Fitting a nanobody to a charged helical face of a DUF2087 protein

A surface that mixes arginines and glutamates with leucines and prolines poses an awkward problem: a binder has to cover the nonpolar groups without stripping water from charges it cannot pair. That was the situation on this largely helical site of a DUF2087 domain-containing protein from Micrococcaceae.

Target sequence: MGSLWQAAFAALQHSEFREGYAQLVLGTDPKSVDPEVLRRLESTGLLSVKNGQLAVNPEFFAQSLQLDQQAKPQGPTRYLRLEKLGMMPTNLRDRREVLSLICRRLFEPGKHYPEREVNSLLRVVSDDVSGLRRALVDGGLLARIPDGSSYWLTDSELSATP

Starting nanobody: QVQLQESGGGLVQPGGSLRLSCAASGRTVSTDSMSWFRQAPGKEREFVAVAFGRTGYTFYADSVQGRFTVSRDDAKNTVYLQMNSLKPEDTAVYYCAINVLYDYYGFEDYWGQGTQVTVSS

Here is the predicted structure of the unmutated complex.
């Protein structure tokens, strides 16, 4: 699910759209801006109509910040940034909730994984793969053969749903 | 899938009027910009008019300003182009287009098949 501020941000990374937006900020007549640039800027929410004239939307950024504030994640997702694990929680309950979410996102119930595949999956969410893998095993969320050749979700994760 | 179907073209004498319609299907177009373009034989396609979806603002090429009016009926998923005071140089195939924003950074233009407008004495 996307939002308009993300679409606006993505559009402004391209110089032609960024330049067109800047011209409108500086008060350039919209008729002198490429209609295709106007069309794309308008679709992102960056433009509005004031007094019958096409203009930049002065409320866009404030409204986007308010929507981002109201959409702050609750529960274990508050510890993830761009789908990556930030700092590991020190609270044991929060730690288990985050680790359980990670397990449910990355591993299939009933499937067994060699360590290299576990590492590849964990790399998606963390740069400290070995630390995360250890935390999952120590926390009882992943089980393994003692030599590390096979990993699987524990029974507690197969039935545990928030 | 998005589909656009233009209608209303035809042969008309200089000074006459025509009303083009473009019906969209496959998505609700109420937030999409809906545009008209035209292409005369041997020339590149050129912009004519746009009705923006989010703001409702209308914008016209200089060559048609004051003679053409673009409007939209979002309940019918349809955009119109009222063409008045037609001139021989308005002779072209007229195309409807919509600009669709898919997800955060996917922009797609969808085009109709076109409708011929011929202005001759």
């Amino acid at each position: 699910m996307g939002s308009l501020w993300q679409a606006a941000f993505a559009a402004l990374q391209h110089s032609e759209f960024r330049e067109g937006y800047a011209q409108l900020v500086l008060g350039t007549d919209p008729k002198s801006v490429d209609p295709e640039v106007l069309r794309r800027l308008e679709s992102t929410g960056l433009l509005s109509v004031k007094n019958g004239q096409l203009a930049v939307n002065p409320e866009f950024f404030a409204q986007s910040l308010q929507l981002d504030q109201q959409a702050k994640p609750q529960g274990p997702t508050r510890y993830l940034r761009l789908e990556k694990l930030g700092m590991m929680p020190t609270n044991l309950r929060d730690r288990r909730e985050v680790l359980s979410l990670i397990c449910r996102r990355l591993f299939e119930p009933g499937k067994h994984y060699p360590e290299r595949e576990v590492n590849s999956l964990l790399r998606v969410v963390s740069d400290d793969v070995s630390g995360l893998r250890r935390a999952l095993v120590d926390g009882g969320l992943l089980a393994r053969i003692p030599d590390g050749s096979s990993y699987w979700l524990t029974d507690s994760e197969l039935s545990a749903t928030p | 899938q998005v589909q656009l179907q233009e209608s209303g073209g035809g042969l008309v004498q200089p000074g006459g009027s025509l009303r083009l319609s473009c019906a969209a299907s496959g998505r609700t177009v109420s937030t999409d910009s809906m545009s008209w373009f035209r292409q005369a034989p041997g020339k590149e396609r050129e912009f004519v008019a746009v009705a923006f979806g989010r703001t409702g603002y209308t914008f016209y090429a200089d060559s048609v300003q004051g003679r053409f009016t673009v409007s939209r009926d979002d309940a019918k998923n349809t955009v119109y182009l009222q063409m008045n005071s037609l001139k021989p140089e308005d002779t072209a195939v007229y195309y409807c287009a919509i600009n669709v924003l898919y997800d955060y950074y996917g922009f797609e233009d969808y085009w109709g098949q076109g409708t011929q407008v011929t202005v001759s004495s």

All structures were modeled, and every verdict on binding was a prediction drawn from them rather than a measurement. Numbering runs sequentially along each chain, not by an antibody scheme. Substitutions are always in the binder, and each mutant was compared with the working design, the best one up to that point.

In the S33D, Y57V, F107Y mutant, predicted recognition of the target was poorer. Originally, binder S33 lay against target R39, Y57 against target V49, Q53 and L54, and F107 against target R40 and T44. The mutant could not be placed reliably, so no single substitution could be blamed.

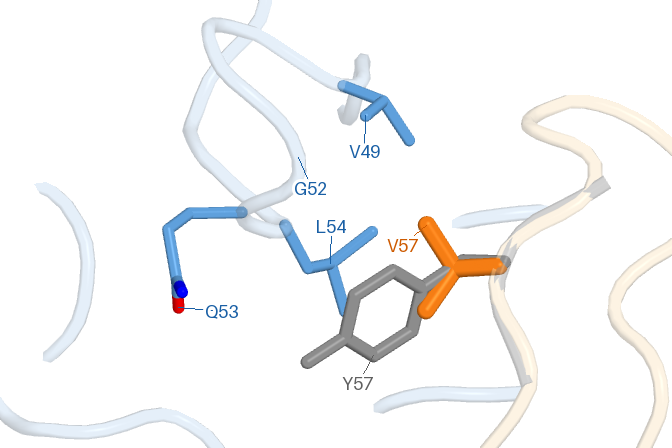
Y57V near target V49, Q53 and L54, with the old side chain gray, the new one orange and target residues blue. Only one of the repeated predictions is pictured each time, with dashes for its possible hydrogen bonds; the description keeps to bonds found in a majority of the models.

S33K with Y104D gave a binder predicted to be looser than the starting design. It put a positive charge where serine had touched target R39 and removed a ring that had rested on target G2 and Q6. Either could have hurt, but there was no dependable pose to check.

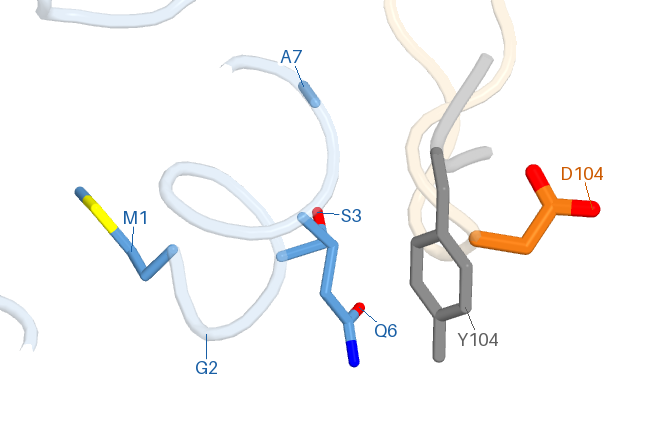
Y104D beside target G2, S3 and Q6.

With D32S, N99M and F107Y, the modeled association was stronger, and this became the working design. Binder N99 had touched only target R39, whereas methionine also reached R40 and S43, plausibly because a flexible nonpolar chain lies well along arginine's carbon stem. Binder Y107 kept target R40 but lost T44, F59 gained target L38, and position 32 still had no steady contact. The credit could not be divided among the substitutions.

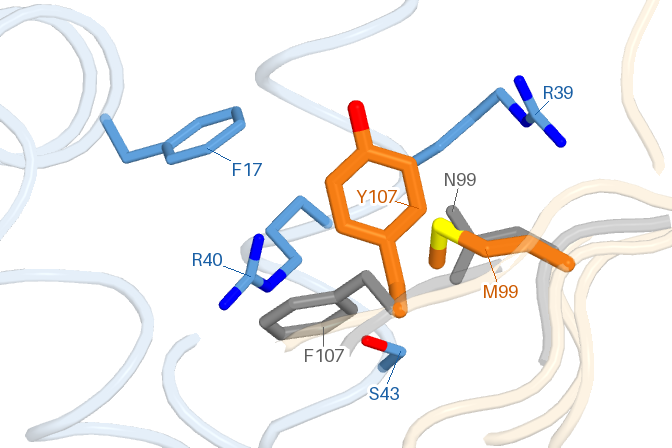
N99M and F107Y with target R39, R40 and S43.

The S35E, Y107Q mutant was predicted to bind more weakly. Binder S35 had only grazed target R39, while Y107 had leaned on target R40. A glutamate near arginine might have looked attractive, but no credible complex emerged to support that pairing.

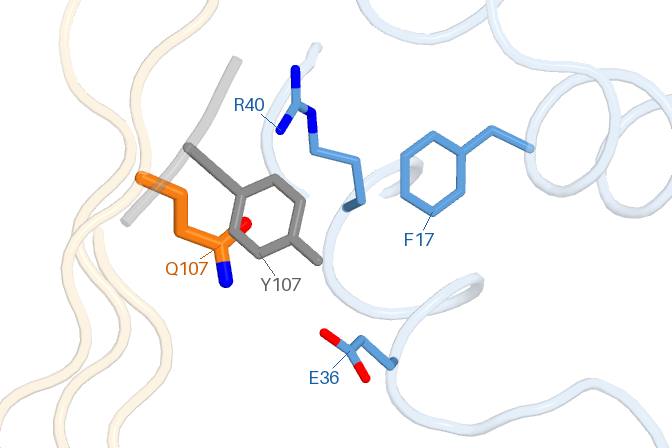
Y107Q near target F17, E36 and R40.

In the G53A, Y57M, D103E mutant, computed recognition was intact but no better, so the working design stayed. Binder M57 retained target V49 and Q53 and traded L54 for G52. Target L54 met binder T55 and F59 instead of F52, suggesting that packing was merely redistributed. Binder position 53 still skimmed target E42, and 103 had no steady partner.

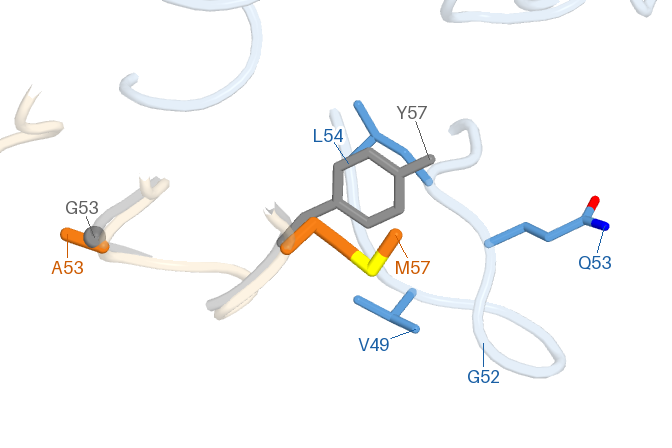
Y57M and G53A with target V49, G52, Q53 and L54.

R54K, F59L and D103G produced a binder modeled as about equally tight, and were not kept. Binder K54 preserved a backbone hydrogen bond to target E42 but lost arginine's contact with target L4 and its hydrogen bond to the S43 backbone. Binder L59 gave up target P30 and L38. The pose shifted, and new CDR3 contacts with target A10, R105 and P109 may have compensated.

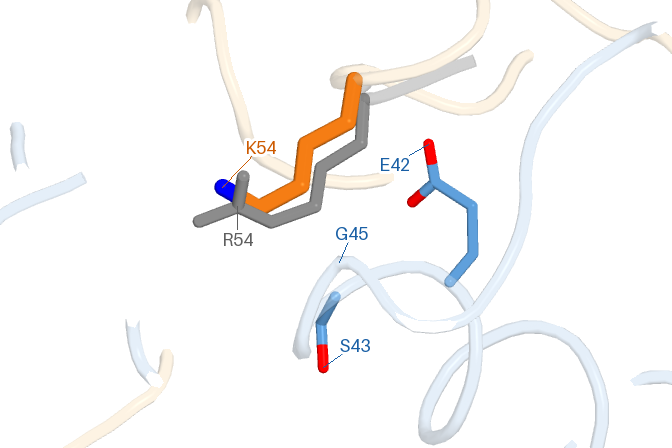
R54K beside target E42, S43 and G45.

With F59Q alone, the predicted association was about as strong as before, and phenylalanine stayed. The ring had touched target P30, K31, P35 and L38, while glutamine touched only K31. Apparently those extra contacts were worth little in this setting.

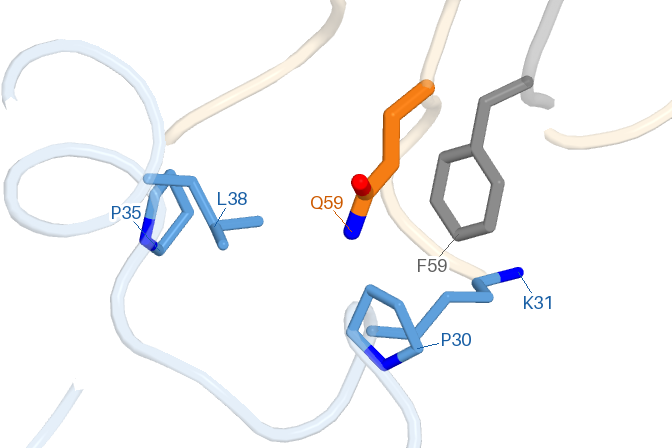
F59Q with target P30, K31, P35 and L38.

The Y57L mutant was predicted to bind more strongly and was carried forward. Leucine touched the same target residues as tyrosine, V49, Q53 and L54, while binder T55 and F59 also reached L54. A compact, branched side chain probably fitted this strand surface better. The neighbors' gains were unlikely to be the whole reason, since the neutral mutant containing M57 had shown them too.

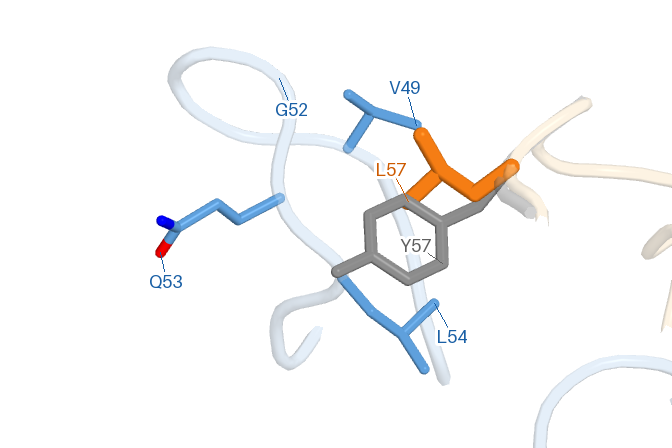
Y57L against target V49, Q53 and L54.

In the S35E, D109Q mutant, predicted recognition was far poorer, with no trustworthy pose. By then binder S35 hydrogen-bonded to target R39, and binder D109 formed a salt bridge with the same arginine, despite lying near the like charge of target E36. Disturbing both partners of R39 probably outweighed any relief of that repulsion.

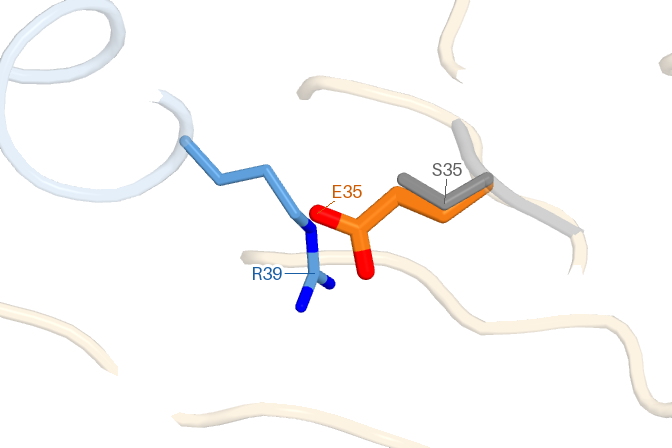
S35E next to target R39.

S33R, A97G and Y104E made a far looser binder in the prediction, again without a reliable pose. Binder S33 had hydrogen-bonded to target E42, A97 had brushed target R39, and Y104 had rested on target Q6. As with S33K and Y104D, a long cation at 33 came together with an acid at 104, leaving their effects entangled.

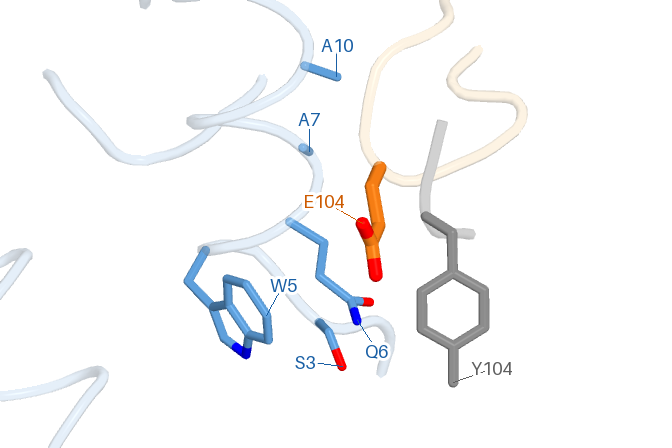
Y104E near target S3, Q6 and A7.

With F59W and Y107G, the modeled association was stronger, and both entered the working design. Tryptophan covered target P30, K31, L38 and L54, as phenylalanine had, while glycine nearly let go of target R40. The binder shifted, bringing its F47 and V50 onto target R39 and its D103 onto target S3. The broader ring, the room freed at 107, or both could have been responsible.

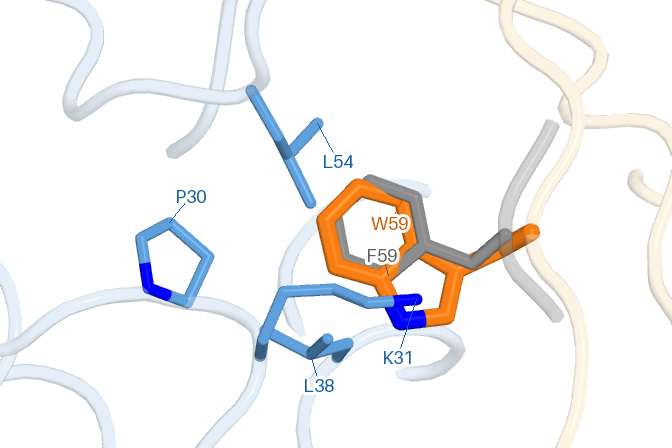
F59W among target P30, K31, L38 and L54.

The L57F, W59Y, D109T mutant was expected to bind far more weakly and could not be positioned with confidence. It altered both binder 57 and 59 around target L54 and removed the carboxylate that paired with target R39, so packing and charge were both suspects.

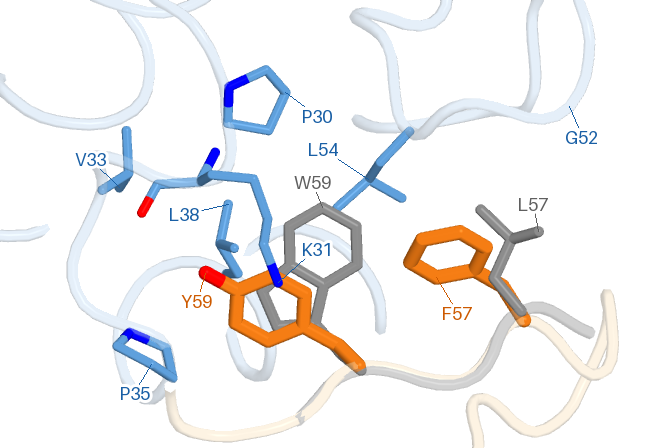
W59Y and L57F near target P30, K31, L38 and L54.

In the S35D, W59M, D103H mutant, computed recognition was far poorer, even though binder D35 formed a salt bridge with target R39. Binder M59 lost target P30 and L54, and H103 lost the hydrogen bond to target S3. Framework residues F37 and F47 also came away from target R39. A new ion pair was evidently no guarantee of improvement.

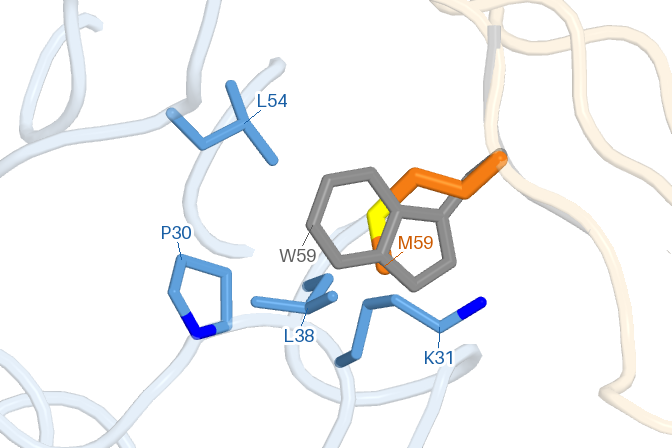
W59M with target P30, K31, L38 and L54.

R54N, T55G and L101D yielded a binder predicted to be far looser, with no convincing pose. Binder R54 and T55 had both hydrogen-bonded to target E42, with R54 also bonding to the target S43 backbone, and L101 had covered target A7 and S43. Shortening the CDR2 side chains may have undone that network, and aspartate was probably a poor stand-in for leucine.

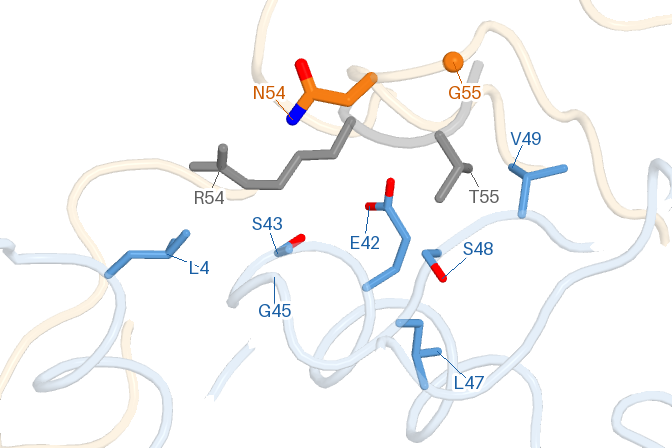
R54N and T55G near target L4, E42, S43, S48 and V49.

With L57F and Y102F, the predicted association was weaker. Binder F57 touched target G52 instead of L54, and position 102 lost its faint contact with target A7. This agreed with leucine suiting 57 better than a ring, although the second substitution could have contributed.

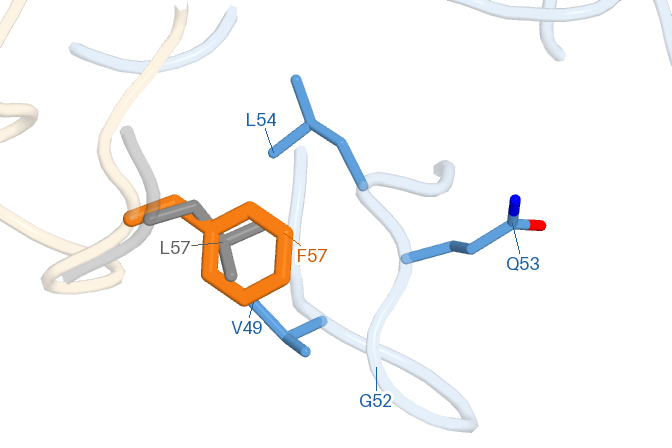
L57F beside target V49, G52, Q53 and L54.

The M99L, G106I, G107L mutant was predicted to bind more strongly and became the working design. Binder L99 kept target R39 and R40 but released S43, while L107 settled against target S43 and made a backbone hydrogen bond to R40. Binder I106 had no steady contact, yet neighboring Y105 gained target Q6 and A10, and Y60 gained a backbone hydrogen bond to target K31. With binder L101 and D103 losing contacts, this looked like a collective adjustment of CDR3.

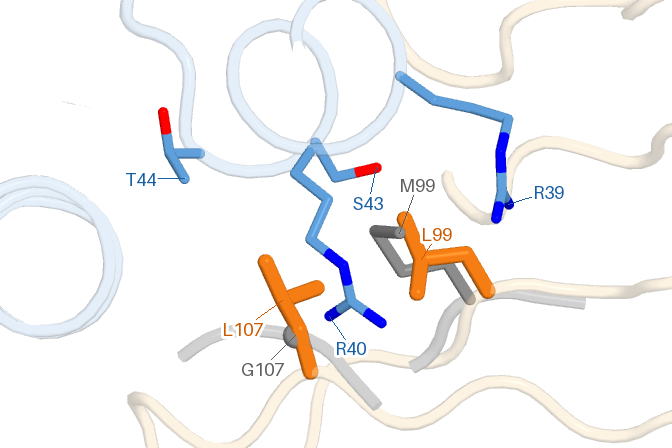
M99L and G107L with target R39, R40, S43 and T44.

In the L99Y mutant, predicted recognition was far poorer. Tyrosine touched target R40 and S43 but left R39. Binder L107 lost both its hydrogen bond to target R40 and its contact with S43, and Y105 lost target A10. The bulky ring most likely displaced the rest of the loop.

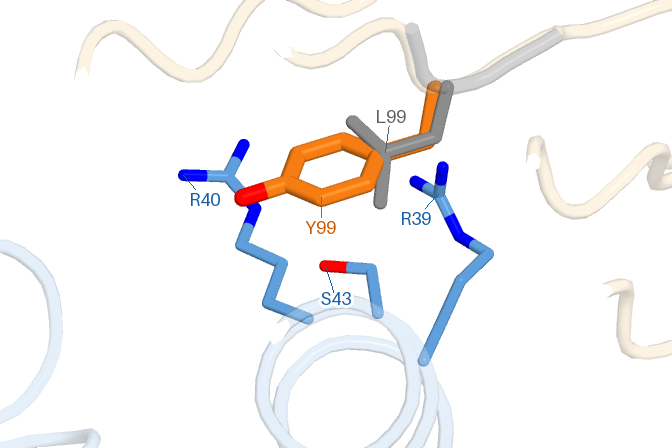
L99Y beside target R39, R40 and S43.

The best design overall carried D32S, Y57L, F59W, N99L, G106I and F107L. It was predicted to bind far better than the start, with moderate confidence in the modeled interface.

Final sequence: QVQLQESGGGLVQPGGSLRLSCAASGRTVSTSSMSWFRQAPGKEREFVAVAFGRTGLTWYADSVQGRFTVSRDDAKNTVYLQMNSLKPEDTAVYYCAILVLYDYYILEDYWGQGTQVTVSS

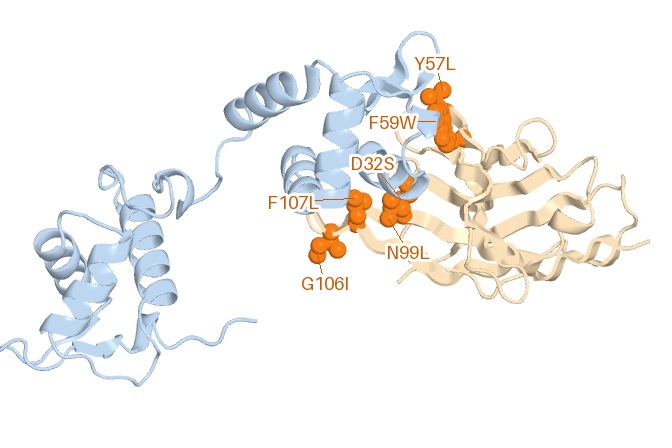
The final complex, with the target pale blue, the binder pale orange and side chains that differ from the start as orange spheres.

The predictions favored a binder that surrounded target R39 and R40 with nonpolar side chains, including F37, V50, F52 and a leucine or methionine at 99, while D109 supplied the countercharge. Target E42 was met by hydrogen bonds from binder S33, R54 and T55. On the patch around target V49, L54 and L38, leucine at binder 57 was the only gain isolated by a single substitution. Tryptophan at 59 and leucine at 107 were favored within combinations, and binder Y104 and Y105 covered the target's N-terminal region.

The clearest thing to avoid was tyrosine at binder 99, and aromatic rings at 57 also fared worse than leucine. Charges at 33 or 35, acids at 101 or 104, loss of D109, and shortening 54 and 55 together appeared only in mutants predicted to bind more weakly, though always alongside other substitutions.